The target is a co-chaperone DjlA N-terminal domain-containing protein from Pseudomonadota, possibly just one domain of it: MLAWLKTNAAKARDTLTTEVAKFKNQKFMDATTAGCAIVAAADDDISAVEKSKMVGFITNSPELKVFDLKDVINSFNDHCTKFEFDLQIGRAEALKVVGKLKGNDGAARLLVRVVCSVGASDGNFDDKEKAACRLICLELGLNPADFEL

The starting design is a 71-residue minibinder: SEEADERLLLRALRRLFRRAGVRDADRRADRLMETAPDISDEAFFENVARFLGMSLDQALMAAAAEVERLQ

Structure prediction before any mutation:
Amino acid sequence: MLAWLKTNAAKARDTLTTEVAKFKNQKFMDATTAGCAIVAAADDDISAVEKSKMVGFITNSPELKVFDLKDVINSFNDHCTKFEFDLQIGRAEALKVVGKLKGNDGAARLLVRVVCSVGASDGNFDDKEKAACRLICLELGLNPADFEL
Amino acid sequence: SEEADERLLLRALRRLFRRAGVRDADRRADRLMETAPDISDEAFFENVARFLGMSLDQALMAAAAEVERLQ
Repeated sequence: MLAWLKTNAAKARDTLTTEVAKFKNQKFMDATTAGCAIVAAADDDISAVEKSKMVGFITNSPELKVFDLKDVINSFNDHCTKFEFDLQIGRAEALKVVGKLKGNDGAARLLVRVVCSVGASDGNFDDKEKAACRLICLELGLNPADFEL
Repeated sequence: SEEADERLLLRALRRLFRRAGVRDADRRADRLMETAPDISDEAFFENVARFLGMSLDQALMAAAAEVERLQ
């Protein structure tokens, strides 16, 4: 049972990491960090605690290790800074960045899987975070049901 | 040992169920662990995923990470 879990969790993680590597580019990275910022602000606030929590998830996420970690964190913090200045405008801009993947079905679906994986990494994937992921799906023209949202 | 592995997994599942807001998290984790001898490992973790409201792959990654934190 524990051995089965470790083996199959590693397979799931390797599959996701391999898929992210196929879309290793700045546009996909910026869209993914924009999605993470939207989830971090799922309760309509972007506190220092929420930012630190999400940075921790990003830092420990094998899926995002195909990117330079400094670039990922800088991109995430840039999105959050806009939210701190004006949440409504910052959220709209982040959704627009996510929306740049619309029409590329493979990349768009992968972004949703990566963002959901990062948000669920400690098992605390609540209804507000799921609602934020649903907004991302709608921006990409995807069906939330395909992602257990 | 197999007994130690079961205790570790049970402890991890209790923590995950609490964090996910599962009602009666500890009791539900304990009852699910009681089914382990009677079902396949895949079926067991499909049930874990159902309780967490996650896909199987997400639940596997979350459970494995929680086990690692407890070691």

The site centres on the target's N-terminus and first helix. Binder L9, A36, D41, F44 and F45 surround target M1, while binder L60 lies across target W4, L5, N8 and A9. On a second patch, binder R19, G53 and R69 hydrogen bond to target D122, K130 and S121, respectively.

All structures and effects on binding here come from a structure prediction model, so treat them as plausible guesses, not measurements. Each variant is built on and compared with the best design so far, called the reference.

## Variant 1: A63E and A65L

Both alanines sit in binder helix 4, where A63 rests against target L5 and A65 only grazes target S121. Predicted binding is reduced, and the starting design remains the reference. The variant cannot be placed reliably, so there are no new contacts to interpret. A charge beside the hydrophobic L5 is a plausible cost, but A65L could also contribute.

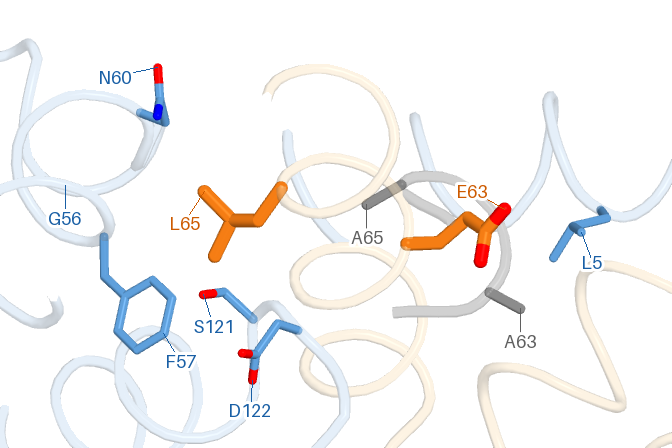
A63E and A65L overlaid on the starting pose, with old side chains gray, new ones orange and target residues, including L5, S121 and D122, blue. In every panel, a dashed line is a polar contact in that particular model; some don't hold up in repeat predictions, and the text doesn't count them.

## Variant 2: Q58V

Q58, also in helix 4, makes marginal contact with target C116 and S117. Valine is predicted to be advantageous and is carried forward. V58 packs against C116, while binder M54 gains contact with target F125 and the binder's L52 backbone hydrogen bonds to target K130. A compact nonpolar side chain probably fits the cysteine's surroundings better than a long amide, letting the adjacent binder loop settle.

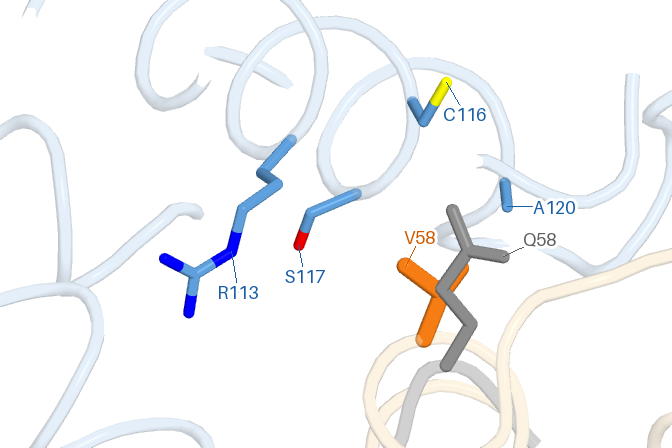
Q58V with target R113, C116, S117 and A120.

## Variant 3: M54V, D57E and A62M

M54, in the loop before helix 4, contacts target A120 and F125. Within the helix, D57 lies against target A12, and A62 just brushes A120. Predicted binding is greatly improved, and all three mutations enter the reference.

V54 keeps the F125 contact, E57 forms a salt bridge with target R113, and M62 covers target A120 and G123, although binder A20 loses a backbone hydrogen bond to G123. Glutamate's extra methylene likely brings the charge within reach of the arginine, while methionine fills space that alanine leaves open. Their individual shares cannot be separated here.

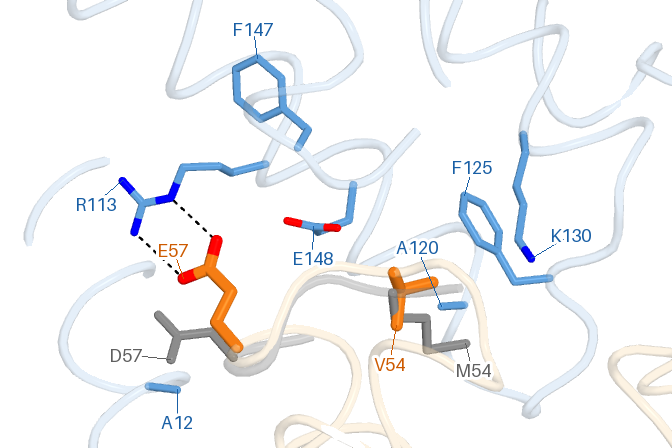
M54V and D57E with target A12, R113, A120 and F125.

## Variant 4: M62G

This mutation removes the side chain lying over target A120 and G123. It is predicted to be damaging, so M62 stays. Glycine scarcely reaches target A120 and S121. Binder M61 and A65 pick up contacts, but R19 and R69 lose their packing on target N124 and D122. The methionine's bulk appears useful, though glycine's tendency to destabilize helices may also matter.

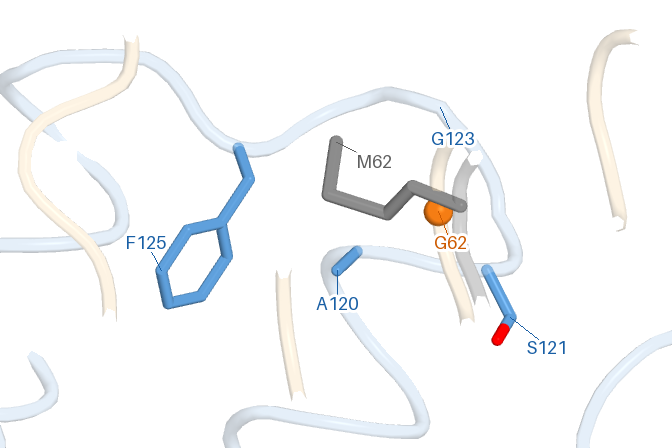
M62G with target A120, S121, G123 and F125.

## Variant 5: L56Y

L56, early in helix 4, has no consistent contact with the target. With tyrosine, predicted binding is essentially unchanged, and the reference keeps leucine. The ring only skims target W4, and binder V58 loses its contact with target C116. The position seems too peripheral for a larger side chain to add much.

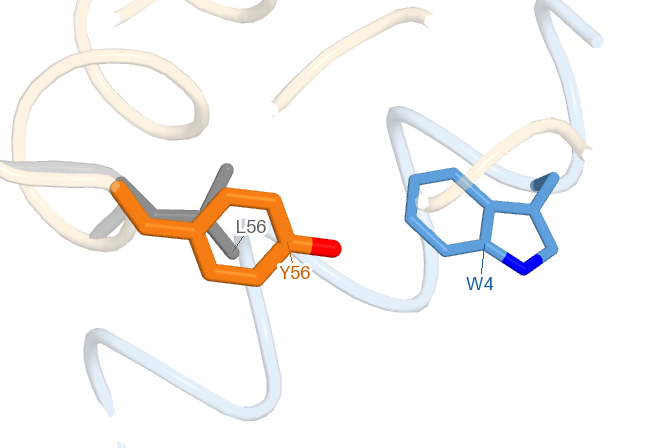
L56Y with target W4.

## Variant 6: D41Y and E57Y

D41 in helix 3 contacts target M1 and W4 and hydrogen bonds to the M1 backbone, while E57 pairs with target R113. Predicted binding is sharply reduced, and neither mutation is kept. No trustworthy pose emerges. Tyrosine cannot replace the salt bridge, which is one likely cost, but this variant alone cannot assign the loss to either position.

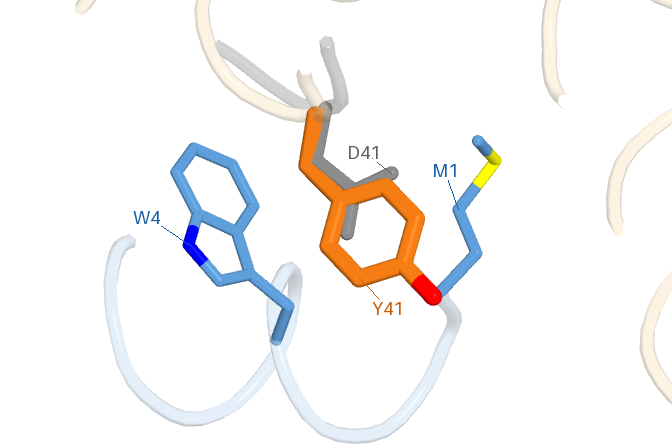
D41Y with target M1 and W4.

## Variant 7: L9Q, R69N and Q71M

L9 in helix 1 touches target M1. R69 in helix 4 hydrogen bonds to the target's S121 backbone and lies against D122, and the binder's terminal Q71 grazes target K6. The combination is predicted to be damaging and is dropped.

Q9 contacts target M1 and L2, N69 hardly reaches D122, and M71 finds no lasting partner. Binder A36 and V58 also lose contacts. Either a polar amide among hydrophobic residues or the shorter reach at position 69 could explain the result.

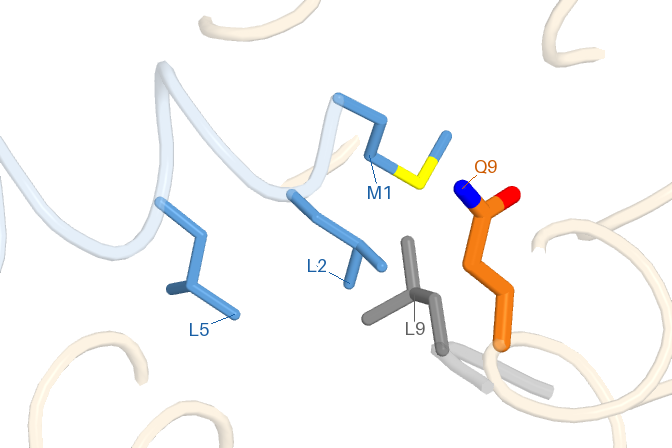
L9Q with target M1, L2 and L5.

## Variant 8: D41P

Proline replaces the aspartate that lies against target M1 and W4 and bonds to the M1 backbone. The mutation is predicted to be tolerated, leaving the reference as it is. P41 still touches both residues, though the hydrogen bond disappears, as does the contact between binder A36 and M1. That suggests the hydrogen bond contributes little.

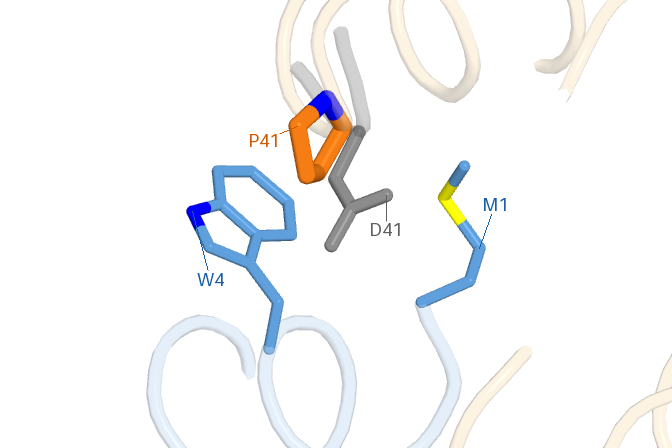
D41P with target M1 and W4.

## Variant 9: S55P and A65R

S55, just before helix 4, lightly touches target F147 and E148, and A65 has no stable contact in this reference. Together the mutations improve predicted binding, and both are kept.

P55 nestles against target C116 and F147, and binder V58 extends to target S117. R65 bonds to the target's S121 backbone and packs against D122, taking over both contacts from binder R69. Since that is largely an exchange, proline's nonpolar packing and stiffening of the loop are an appealing explanation, but neither mutation is tested alone.

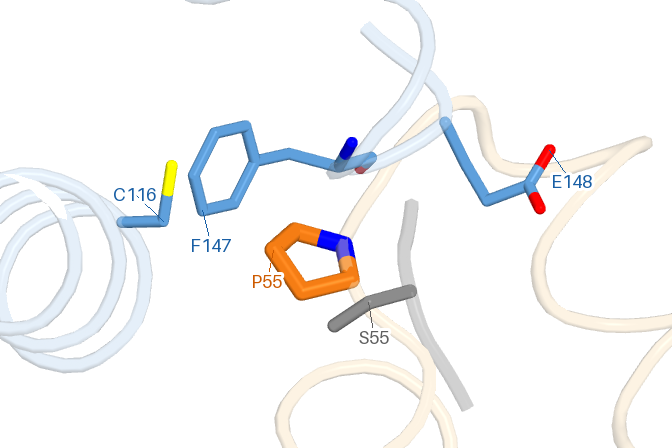
S55P with target C116, F147 and E148.

## Variant 10: E34A

E34 lies in helix 2 and makes no persistent contact with the target. Alanine leaves predicted binding about the same and is not adopted. It makes no regular contact either, so this charge probably has little bearing on the interface.

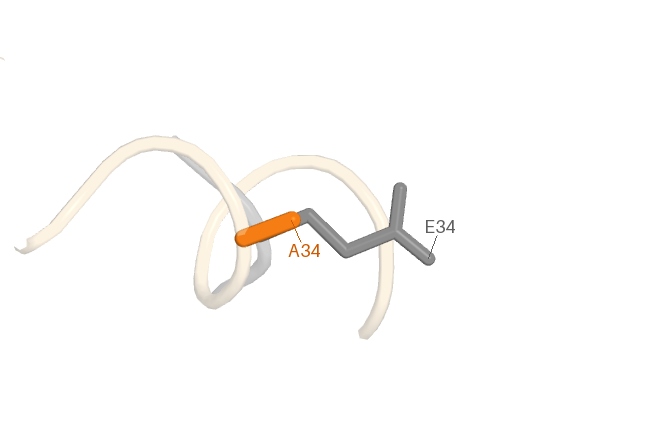
E34A, with no target residue near enough to draw.

## Variant 11: D41E

The acidic side chain that contacts target M1 and W4 grows by one methylene. Predicted binding is effectively unchanged, and D41 remains. Glutamate reproduces both the packing and the hydrogen bond to the M1 backbone, so the extra length apparently fits without adding anything.

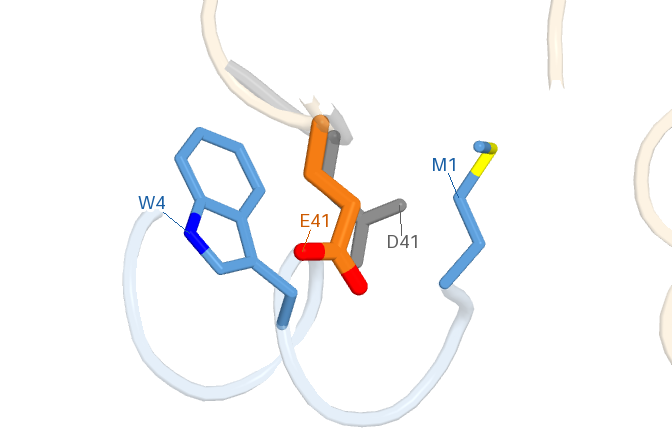
D41E with target M1 and W4.

## Variant 12: A20Q

A20 in helix 1 is only in glancing contact with target D127 and K130. Predicted binding is improved, making this variant the reference. Q20 lies along target N124 and hydrogen bonds to the backbone of target F125. Binder M61 gains contact with target A12, and binder M62 shifts from target A120 to N124. Glutamine likely suits this loop because it is long enough to offer its amide to exposed backbone.

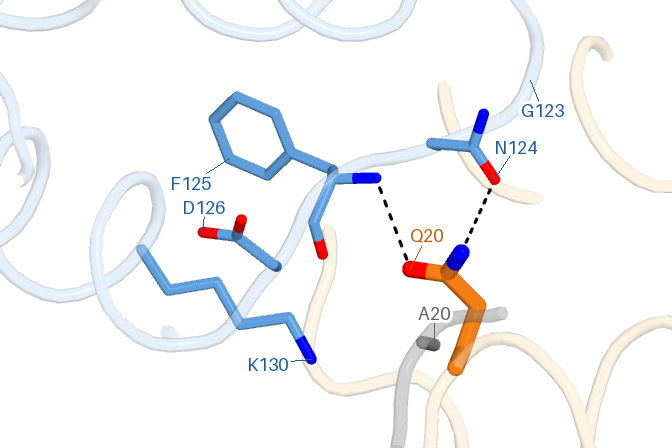
A20Q with target G123, N124, F125, D126 and K130.

## Variant 13: A36T, V58T and M61R

A36 in helix 2 touches target M1. In helix 4, V58 sits on target C116 and S117, and M61 on target A12 and R13. These mutations are predicted to be damaging as a set, and none is retained.

T36 keeps its contact, but T58 loosens. R61 hydrogen bonds to S117 and forms a salt bridge with the target's E63, yet also comes close to the positive R13. Charge repulsion and poorer packing at position 58 may outweigh the new polar bonds.

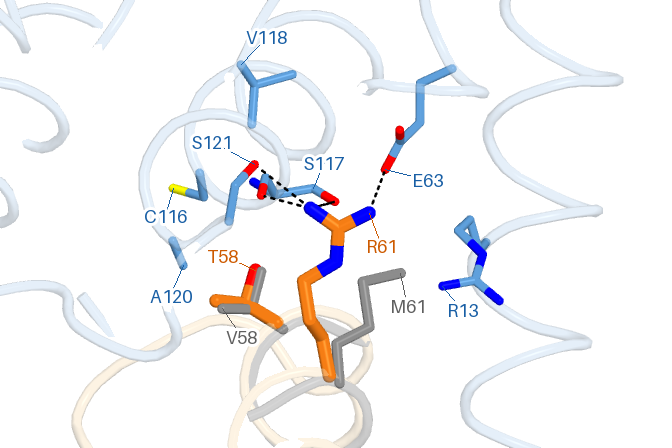
M61R and V58T with target R13, E63, C116 and S117.

## Variant 14: R19H

In the current reference, R19 in helix 1 hydrogen bonds to target N124 and the backbone of target G123. Histidine is predicted to be tolerated, but the reference retains arginine. H19 bonds to and packs against N124, while the G123 bond is lost, along with one between binder R69 and target D122. Holding on to N124 may be sufficient here.

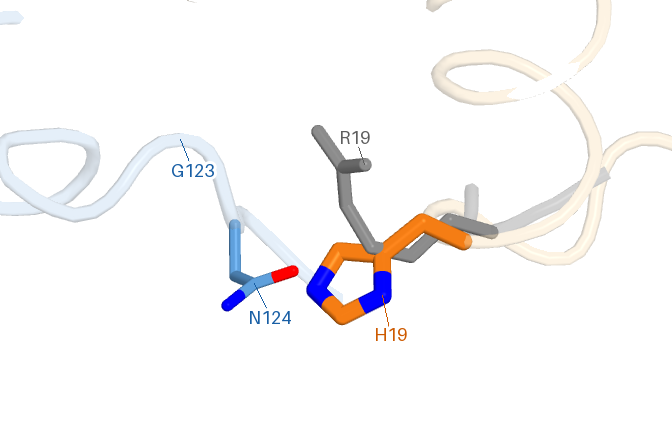
R19H with target G123 and N124.

## Variant 15: D41Y

Tyrosine now appears alone at position 41, where the reference's aspartate simply rests on target M1 and W4. Predicted binding is about unchanged, and the mutation is not carried forward. Y41 touches the same residues, and binder R50 gains a salt bridge with target E148. This points to E57Y as the main problem in variant 6, although the reference has changed since then.

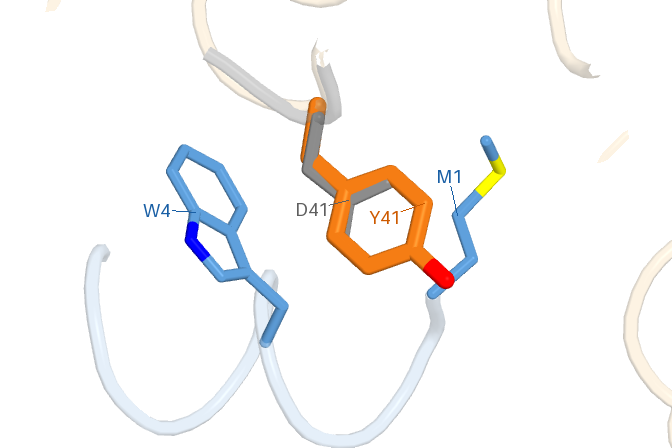
D41Y with target M1 and W4.

## Variant 16: Q20T

Threonine replaces the glutamine that contacts target N124 and bonds to the target's F125 backbone. Predicted binding is reduced, so Q20 stays. T20 packs against F125 and its backbone bonds to target K130, but both glutamine interactions are gone. Among other shifts, binder R19 loses its bond to target G123. As with alanine, the side chain is probably too short to do glutamine's job.

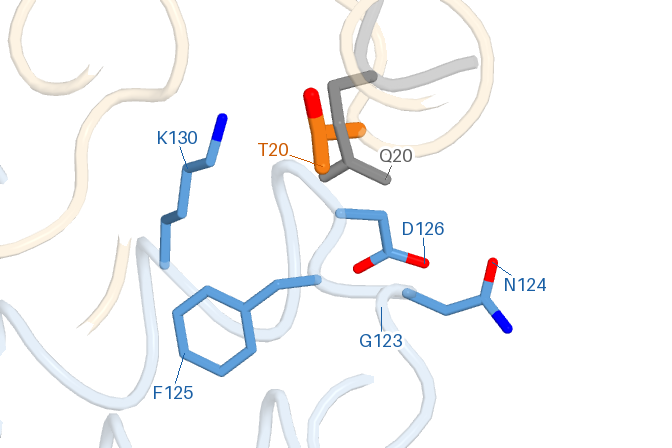
Q20T with target G123, N124, F125, D126 and K130.

## Variant 17: F44I, A49M and E57K

In helix 3, F44 contacts target M1 and A49 just reaches target E148, while E57 in helix 4 holds the salt bridge to target R113. The variant is predicted to be severely damaging and is discarded.

I44 still touches M1, and M49 packs against E148. K57 rests on target A12 with its positive charge near R113, and binder V58 and M61 lose some packing. Turning attraction into repulsion is the likeliest cause, consistent with variant 6, though the other mutations may share the blame.

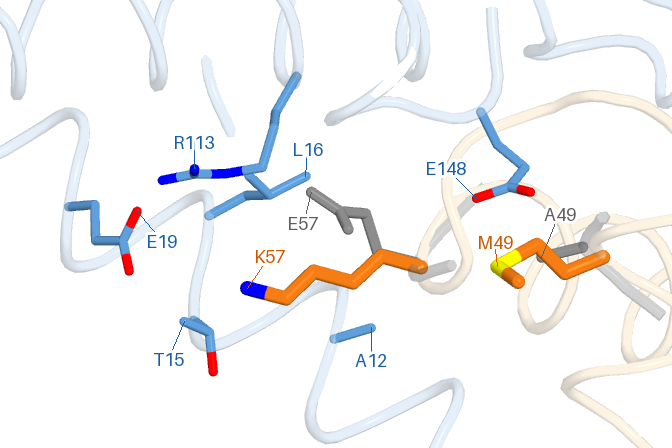
E57K and A49M with target A12, R113 and E148 among the residues drawn.

## The final design

The best design is variant 12, which carries A20Q, M54V, S55P, D57E, Q58V, A62M and A65R, and its predicted binding is greatly improved over the start.

Its sequence is: SEEADERLLLRALRRLFRRQGVRDADRRADRLMETAPDISDEAFFENVARFLGVPLEVALMMAAREVERLQ

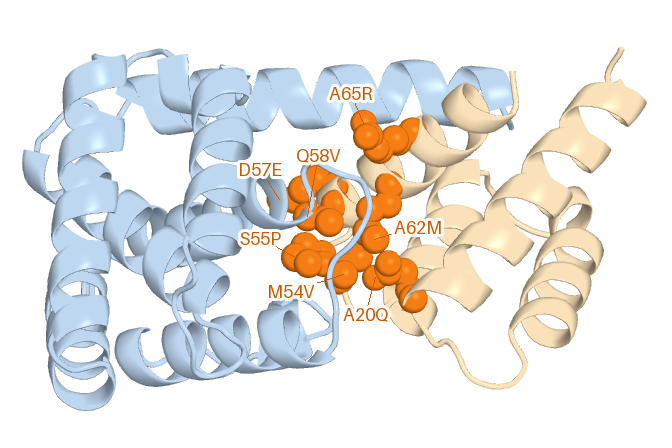
The final complex, with the target pale blue, the binder pale orange and side chains that differ from the start as orange spheres.

## What this target wants

The predictions favor a binder that covers both patches. Target M1, L2, W4 and L5 meet a mostly hydrophobic surface formed by binder L9, A36, F44, F45, L60, A63, A64 and V67, although that assignment rests mainly on modelled contacts.

On the second patch, they favor glutamate at binder position 57 opposite target R113, and compact nonpolar residues at 54, 55 and 58 against target F125, F147 and C116. Along the target loop from S121 to F125, they favor methionine's bulk at binder position 62 and long hydrogen-bonding side chains, glutamine at 20 and arginine at 65. Single mutations support the choices at 20, 58 and 62, while the others rest on combinations.

Binder position 41 accepts varied side chains, and the substitutions tried at 19, 34 and 56 make little predicted difference. Above all, the predictions argue against removing or reversing the negative charge at 57. They also disfavor short side chains at 20 and 62 and, less certainly, polar residues at 9, 58 and 63 or a positive charge at 61 beside target R13.